# Tuning a nanobody against orotidine 5'-phosphate decarboxylase

The starting design is a 126-residue nanobody (VHH) that sits with all three of its binding loops, the CDRs, against orotidine 5'-phosphate decarboxylase from Gammaproteobacteria.

Starting nanobody: QVQLVESGGGLVQAGGSLRLSCAVSGRTDSSSPMGWFRQAPGKEREFVAGIRGRVGITYVADSAKGRFTISRDNAKNSVYLQMDSLKPEDTALYYCAADLSRVPLALFGPSSADYWGQGTQVTVSS

Target, possibly one domain of the enzyme: MKTKKVHSILHNVIDPSSCRLKIGKEMFTRFGPQFVTQLQQQGFDIFLDLKFHDIPNTVARAVAAAADLGVWMVNVHASGGSRMMRAAKESLSSFGKEAPLLTAVTVLTSMDQSDLH

Residues are numbered sequentially along each chain, without an antibody numbering scheme. In CDR1, P33 rests on target E98. In CDR2, R52 and R54 form salt bridges with target E98 and D68 respectively, while V55 lies against target L69 and I57 against target Q40 and Q41. In CDR3, D99 and D114 engage target K97, R102 pairs with target D45, and P104 touches target S17.

Each candidate adds substitutions to the baseline, the best design so far, and is compared with it. All structures and outcomes here come from computed models assessed at the interface, not from measurements.

## 1. L100R/P104Y

In CDR3, L100 grazes target K97 and P104 rests on target S17. What happens when they become arginine and tyrosine?

Result: The candidate is predicted to bind worse, and the baseline stays. It has no reliable pose, so its contacts are unknown. Arginine may be repelled by target K97, or the loop may need proline's rigidity.

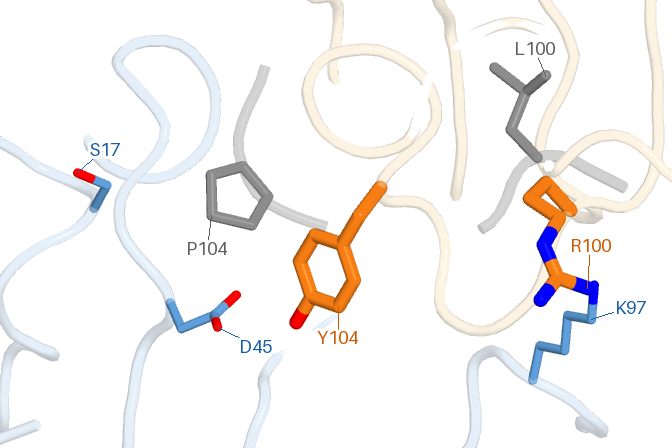
L100R/P104Y overlaid on the baseline pose near target S17, D45 and K97, with old side chains gray, new ones orange and target residues blue. Only one of the repeated predictions is pictured each time, with dashes for its possible hydrogen bonds; a bond that most other predictions lack is treated as absent in the text.

## 2. R52L/I57M

In CDR2, R52 forms a salt bridge with target E98 and a hydrogen bond to the backbone of target G70, while I57 lies against target Q40 and Q41. How do leucine and methionine fare here?

Result: Predicted binding is weaker, and neither substitution is kept. The nanobody cannot be placed with confidence. Leucine can make neither of arginine's polar interactions, a plausible cost, though methionine may contribute too.

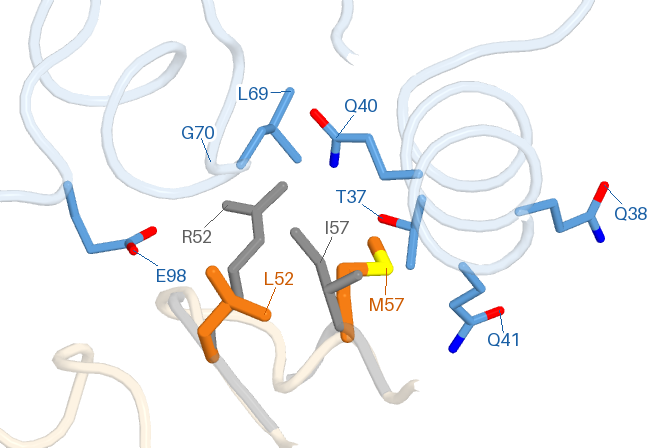
R52L/I57M overlaid on the baseline pose near target Q40, Q41, G70 and E98.

## 3. I57Y/T58E

Binder I57 meets the target helix carrying Q40 and Q41, and its CDR2 neighbor T58 just reaches Q41. What do an aromatic ring and an acid do at these positions?

Result: The pair is predicted to weaken binding and is dropped. No dependable pose emerges. Both original residues are beta-branched, which favors an extended backbone, so replacing them may unsettle this stretch.

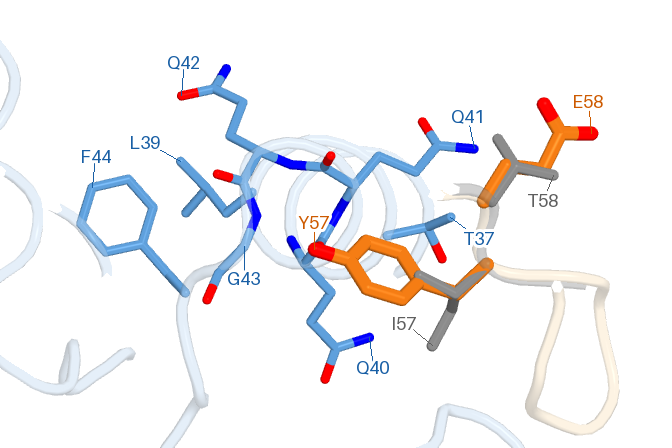
I57Y/T58E overlaid on the baseline pose near target Q40, Q41, Q42 and G43.

## 4. I57T/R102T

Binder I57 touches target Q40 and Q41, while R102 in CDR3 pairs with target D45 and bonds to the backbone of target G70. What follows when both become threonine?

Result: This candidate is predicted to bind worse, leaving the baseline unchanged. Its placement is uncertain. Threonine offers less nonpolar surface than isoleucine and lacks arginine's reach and charge, so either loss could matter.

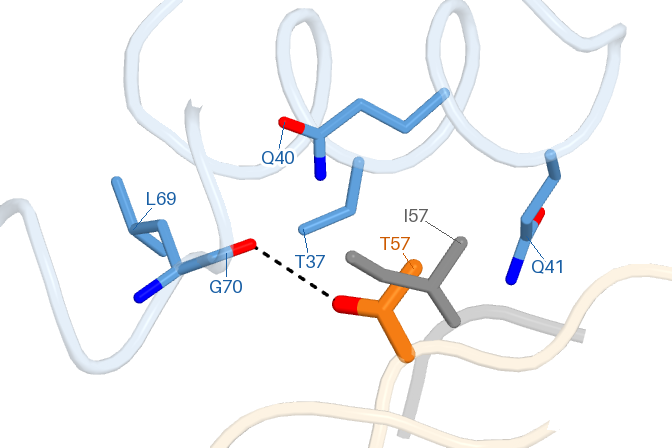
I57T with target T37, Q40, Q41, L69 and G70.

## 5. D99L/S111E

In CDR3, D99 hydrogen-bonds through its backbone to target K97, and S111 has no stable target contact. What comes of removing one acid and adding another?

Result: Predicted binding is stronger, and D99L/S111E becomes the baseline. Neither new residue holds a steady target contact, but the interface shifts. Binder Y59 now lies against target Q42 and G43, and binder S101 hydrogen-bonds to target E98. Meanwhile R52 stops packing against target E98, R102 loses its salt bridge to target D45, and P104 leaves target S17. The benefit is probably indirect, perhaps through the shape of CDR3, and cannot be assigned to either substitution alone.

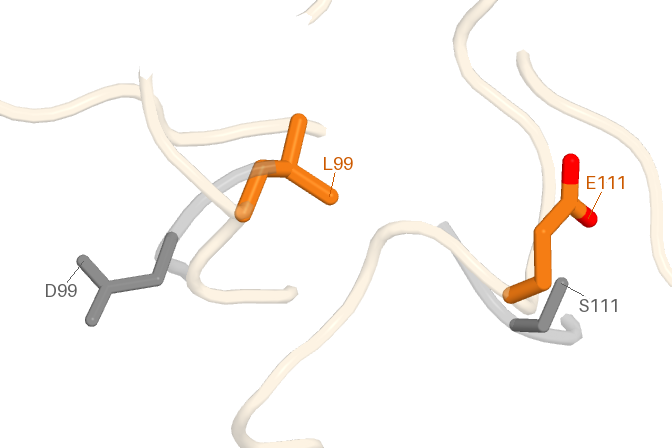
D99L/S111E with the two binders overlaid and no target residue close enough to draw.

## 6. R52M/I57H

Binder R52 still pairs with target E98 and bonds to the backbone of target G70, and I57 now touches target Q40 and G70. How does CDR2 respond to methionine and histidine?

Result: The candidate is predicted to bind far worse and is set aside. There is no trustworthy pose to inspect. Like leucine earlier, methionine removes the charge facing target E98, while histidine may suit isoleucine's packing site poorly.

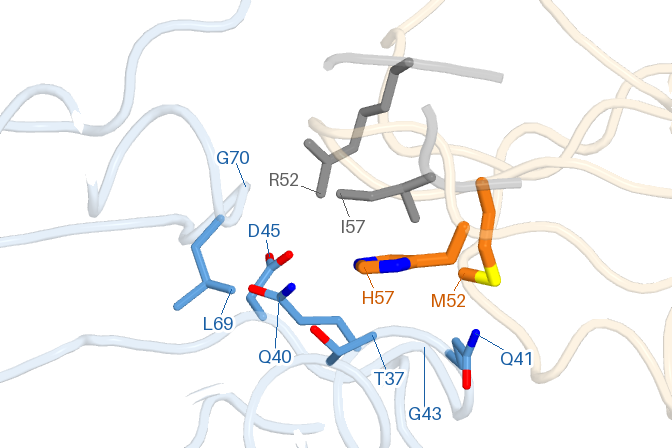
R52M/I57H with target Q40, Q41, D45, L69 and G70.

## 7. T58V/L107Y

T58 in CDR2 brushes target Q40 and Q41, and L107 in CDR3 rests against target M1 and S17. What is the effect of valine and tyrosine?

Result: Predicted binding is far weaker, so the baseline stands. The binding arrangement is unresolved, and contacts cannot explain the drop. The threonine hydroxyl may matter, or the tyrosine ring may be too bulky for its site.

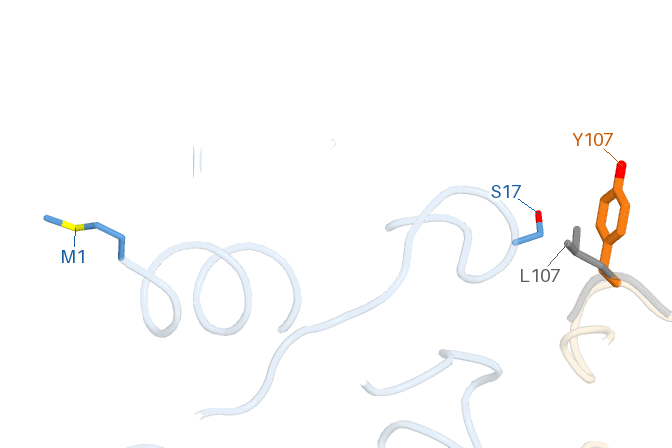
L107Y with target M1 and S17.

## 8. P104G/G109S

In CDR3, P104 now lies against target M1 and D45, while G109 makes no lasting target contact. What happens when the loop gains a glycine at one position and loses one at another?

Result: These substitutions are predicted to weaken binding and are not kept. G104 loses proline's contacts, and S109 adds none. Binder T58 and Y59 gain hydrogen bonds to target Q41 and the Q40 backbone respectively, but I57 leaves target G70, Y59 leaves target Q42, and R102 loses a bond to the backbone of target A99. As with P104Y, losing proline's packing and stiffness is a possible cause.

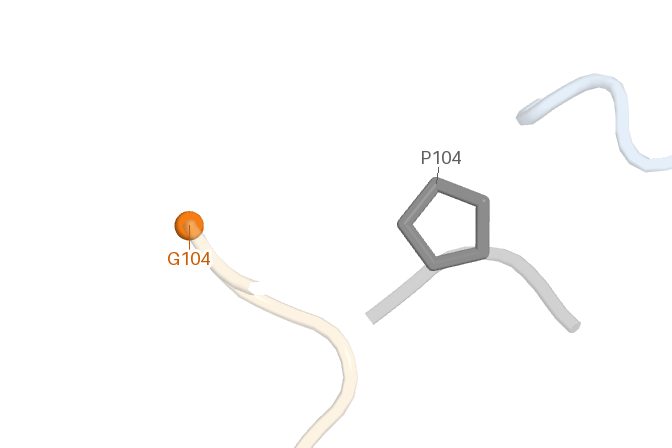
P104G with the two binders overlaid and no target residue close enough to draw.

## 9. S32Y/T58S

S32 in CDR1 lightly contacts target E98, and T58 in CDR2 skims target Q40 and Q41. What if the first grows to tyrosine and the second shrinks to serine?

Result: This pair is predicted to bind far worse and is discarded. No convincing pose is found. Tyrosine may crowd the area around target E98. Glutamate, valine and serine at binder position 58 have all accompanied weaker predictions, although always with a second substitution.

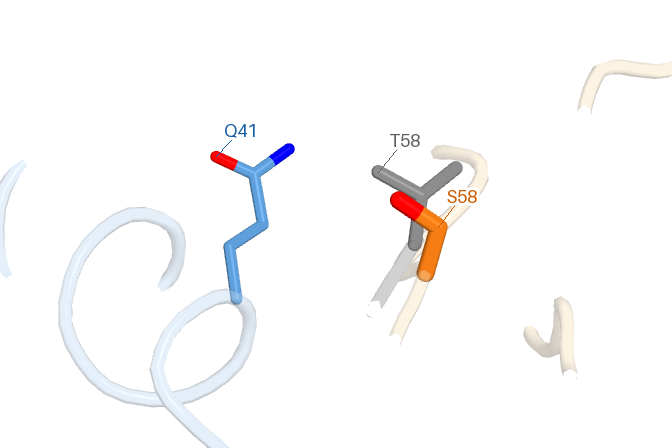
T58S with target Q41.

## 10. S101G/L107R

In CDR3, S101 touches target K97 and hydrogen-bonds to target E98, while L107 meets target M1 and S17. How do glycine and arginine compare?

Result: Predicted binding is weaker, and the baseline is retained. G101 loses serine's contacts. R107 keeps leucine's partners but brings its charge near target R20. Elsewhere, binder R52 regains packing against target E98, and R102 trades its bond to the target backbone at A99 for bonds at G70 and V71. The missing serine hydroxyl, repulsion from target R20, or both could account for the decline.

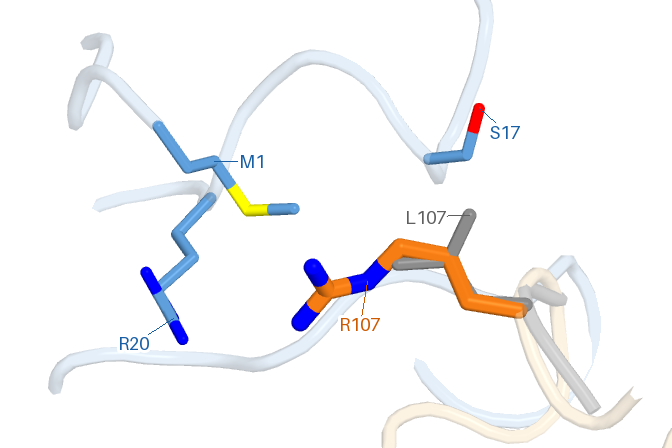
L107R with target M1, S17 and R20.

## 11. M34V/L105T

Neither M34 in CDR1 nor L105 in CDR3 contacts the target consistently. What do valine and threonine change?

Result: The candidate is predicted to bind better and becomes the baseline. T105 hydrogen-bonds to target D45 through both backbone and side chain. V34 has no steady target contact, and binder R52 loses its bond to the backbone of target G70. A hydroxyl and a backbone NH suit the carboxylate on this target loop, making T105 the likelier contributor, though the two substitutions are not tested separately.

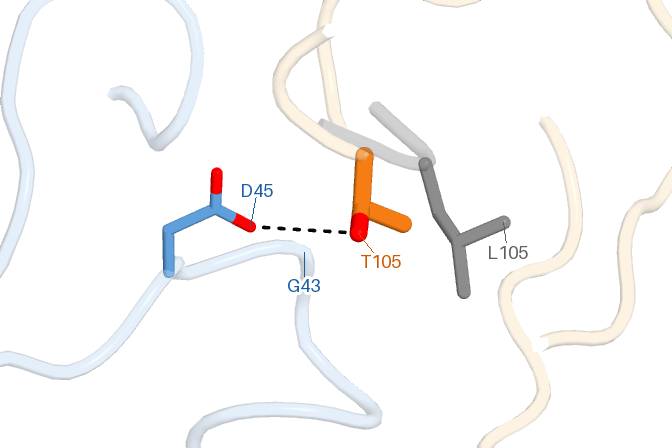
L105T with target G43 and D45.

## 12. P33M/T105K

P33 in CDR1 rests on target E98, and T105 in CDR3 hydrogen-bonds to target D45. What happens with methionine at the first site and lysine at the second?

Result: The substitutions are predicted to weaken binding greatly, and both are dropped. The pose is too uncertain to read. Lysine complements the charge of target D45 but may be too long to reproduce threonine's close bonding. Losing proline could also loosen CDR1.

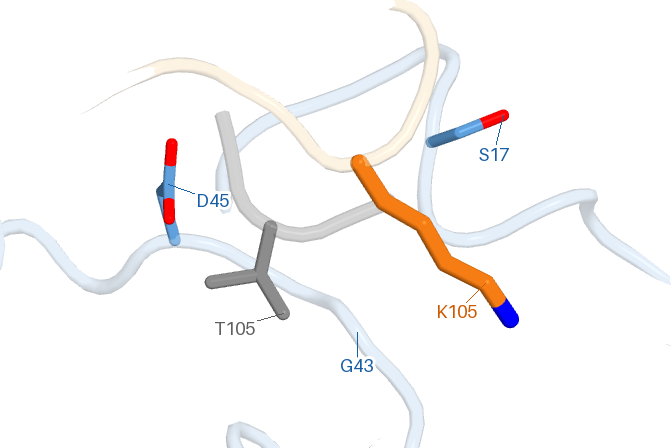
T105K with target S17, G43 and D45.

## 13. S31I/R102P

S31 in CDR1 grazes target F95 and E98. R102 in CDR3 bonds to the backbone of target A99 and lies against target L101. How do isoleucine and proline fare?

Result: Predicted binding is far weaker, and the baseline holds. The model offers no firm placement. Proline cannot donate a hydrogen bond and restricts the backbone, so it may both remove an anchor and distort CDR3. The role of I31 is unknown.

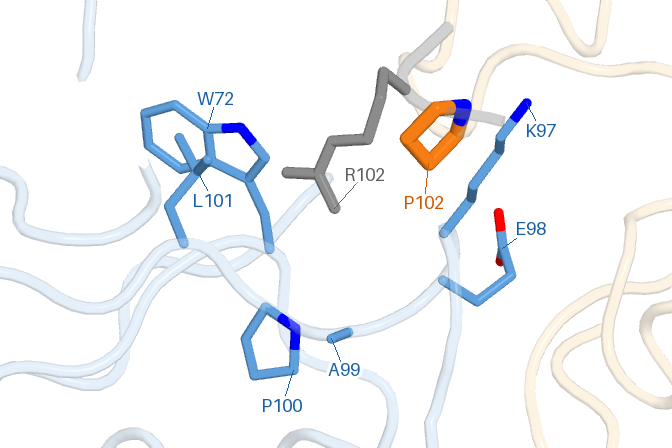
R102P overlaid on the baseline pose near target E98, A99, P100 and L101.

## 14. R52K/E111S

R52 in CDR2 pairs with target E98, while E111 in CDR3 has no regular target partner. What follows from keeping the positive charge as lysine and restoring the original serine?

Result: This candidate is predicted to bind worse and is not carried forward. K52 pairs with target D45 instead of E98, and S111 makes no steady target contact. Binder V55 gains packing against target D68, while R54 loses its bond to the backbone of target S94. Charge alone may be insufficient at position 52, though the reversion at 111 could also undo an indirect benefit.

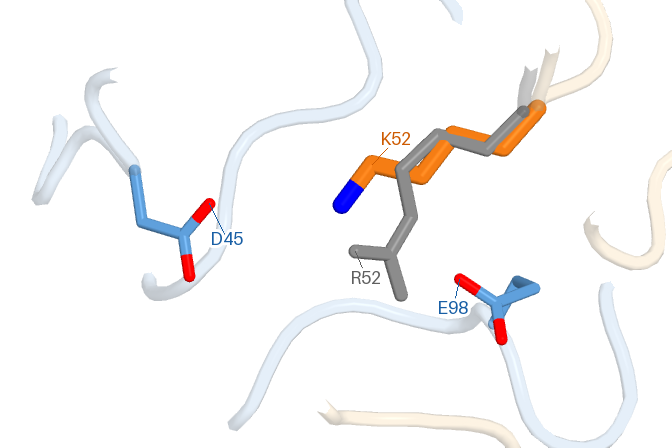
R52K with target D45 and E98.

## 15. V55A/L107K

V55 in CDR2 now only brushes target D68 and L69, and L107 in CDR3 lies against target M1 and S17. What do alanine and lysine bring?

Result: The pair is predicted to strengthen binding and joins the baseline. A55 lightly touches target D68, L69 and G70. K107 keeps target S17 but loses M1, and binder I57 leaves target G70. These contacts do not explain the gain. Unlike arginine at 107, lysine shows no close approach to target R20, which may be why its charge is tolerated.

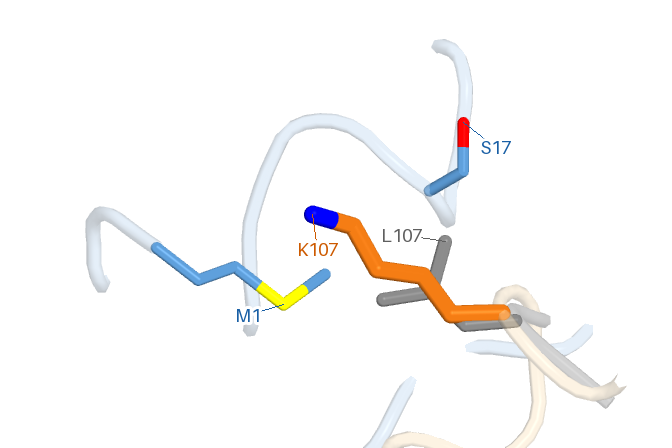
L107K with target M1 and S17.

## The resulting design

The best design overall carries M34V/V55A/D99L/L105T/L107K/S111E, from candidates 5, 11 and 15. It is predicted to bind far better than the starting nanobody, and its interface is modelled with confidence.

Final nanobody: QVQLVESGGGLVQAGGSLRLSCAVSGRTDSSSPVGWFRQAPGKEREFVAGIRGRAGITYVADSAKGRFTISRDNAKNSVYLQMDSLKPEDTALYYCAALLSRVPTAKFGPESADYWGQGTQVTVSS

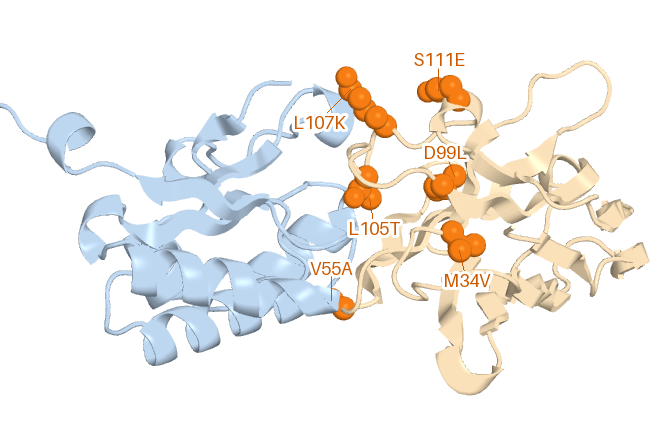
The whole final complex, with the target pale blue, the binder pale orange and side chains that differ from the start as orange spheres.

## What this target wants from a binder

The predictions favor polar partners for the target's acidic loop residues. Target E98 takes a salt bridge from binder R52, a hydrogen bond from S101 and packing from P33. Nearby, binder R102 reaches the backbone of target A99, and R54 engages target S94 and F95. Target D45 is well served by a short hydrogen-bond donor, threonine, at binder position 105.

Around these anchors, the models favor close packing: branched, nonpolar I57 against target Q40, aromatic Y59 against target Q42 and G43, rigid P104 against target M1, and small A106 against target P16, S17 and G43. Flexible K107 fits beside target S17. Binder V34, A55, L99 and E111 arrive in favorable pairs despite having little or no target contact.

Because every candidate changes two residues, advice on single positions remains an inference. The predictions argue against replacing binder R52, I57, T58, R102 or P104, and against removing the hydroxyls at 101 and 105. They also disfavor candidates with tyrosine at binder position 32 or 107, or with a positive charge close to target R20.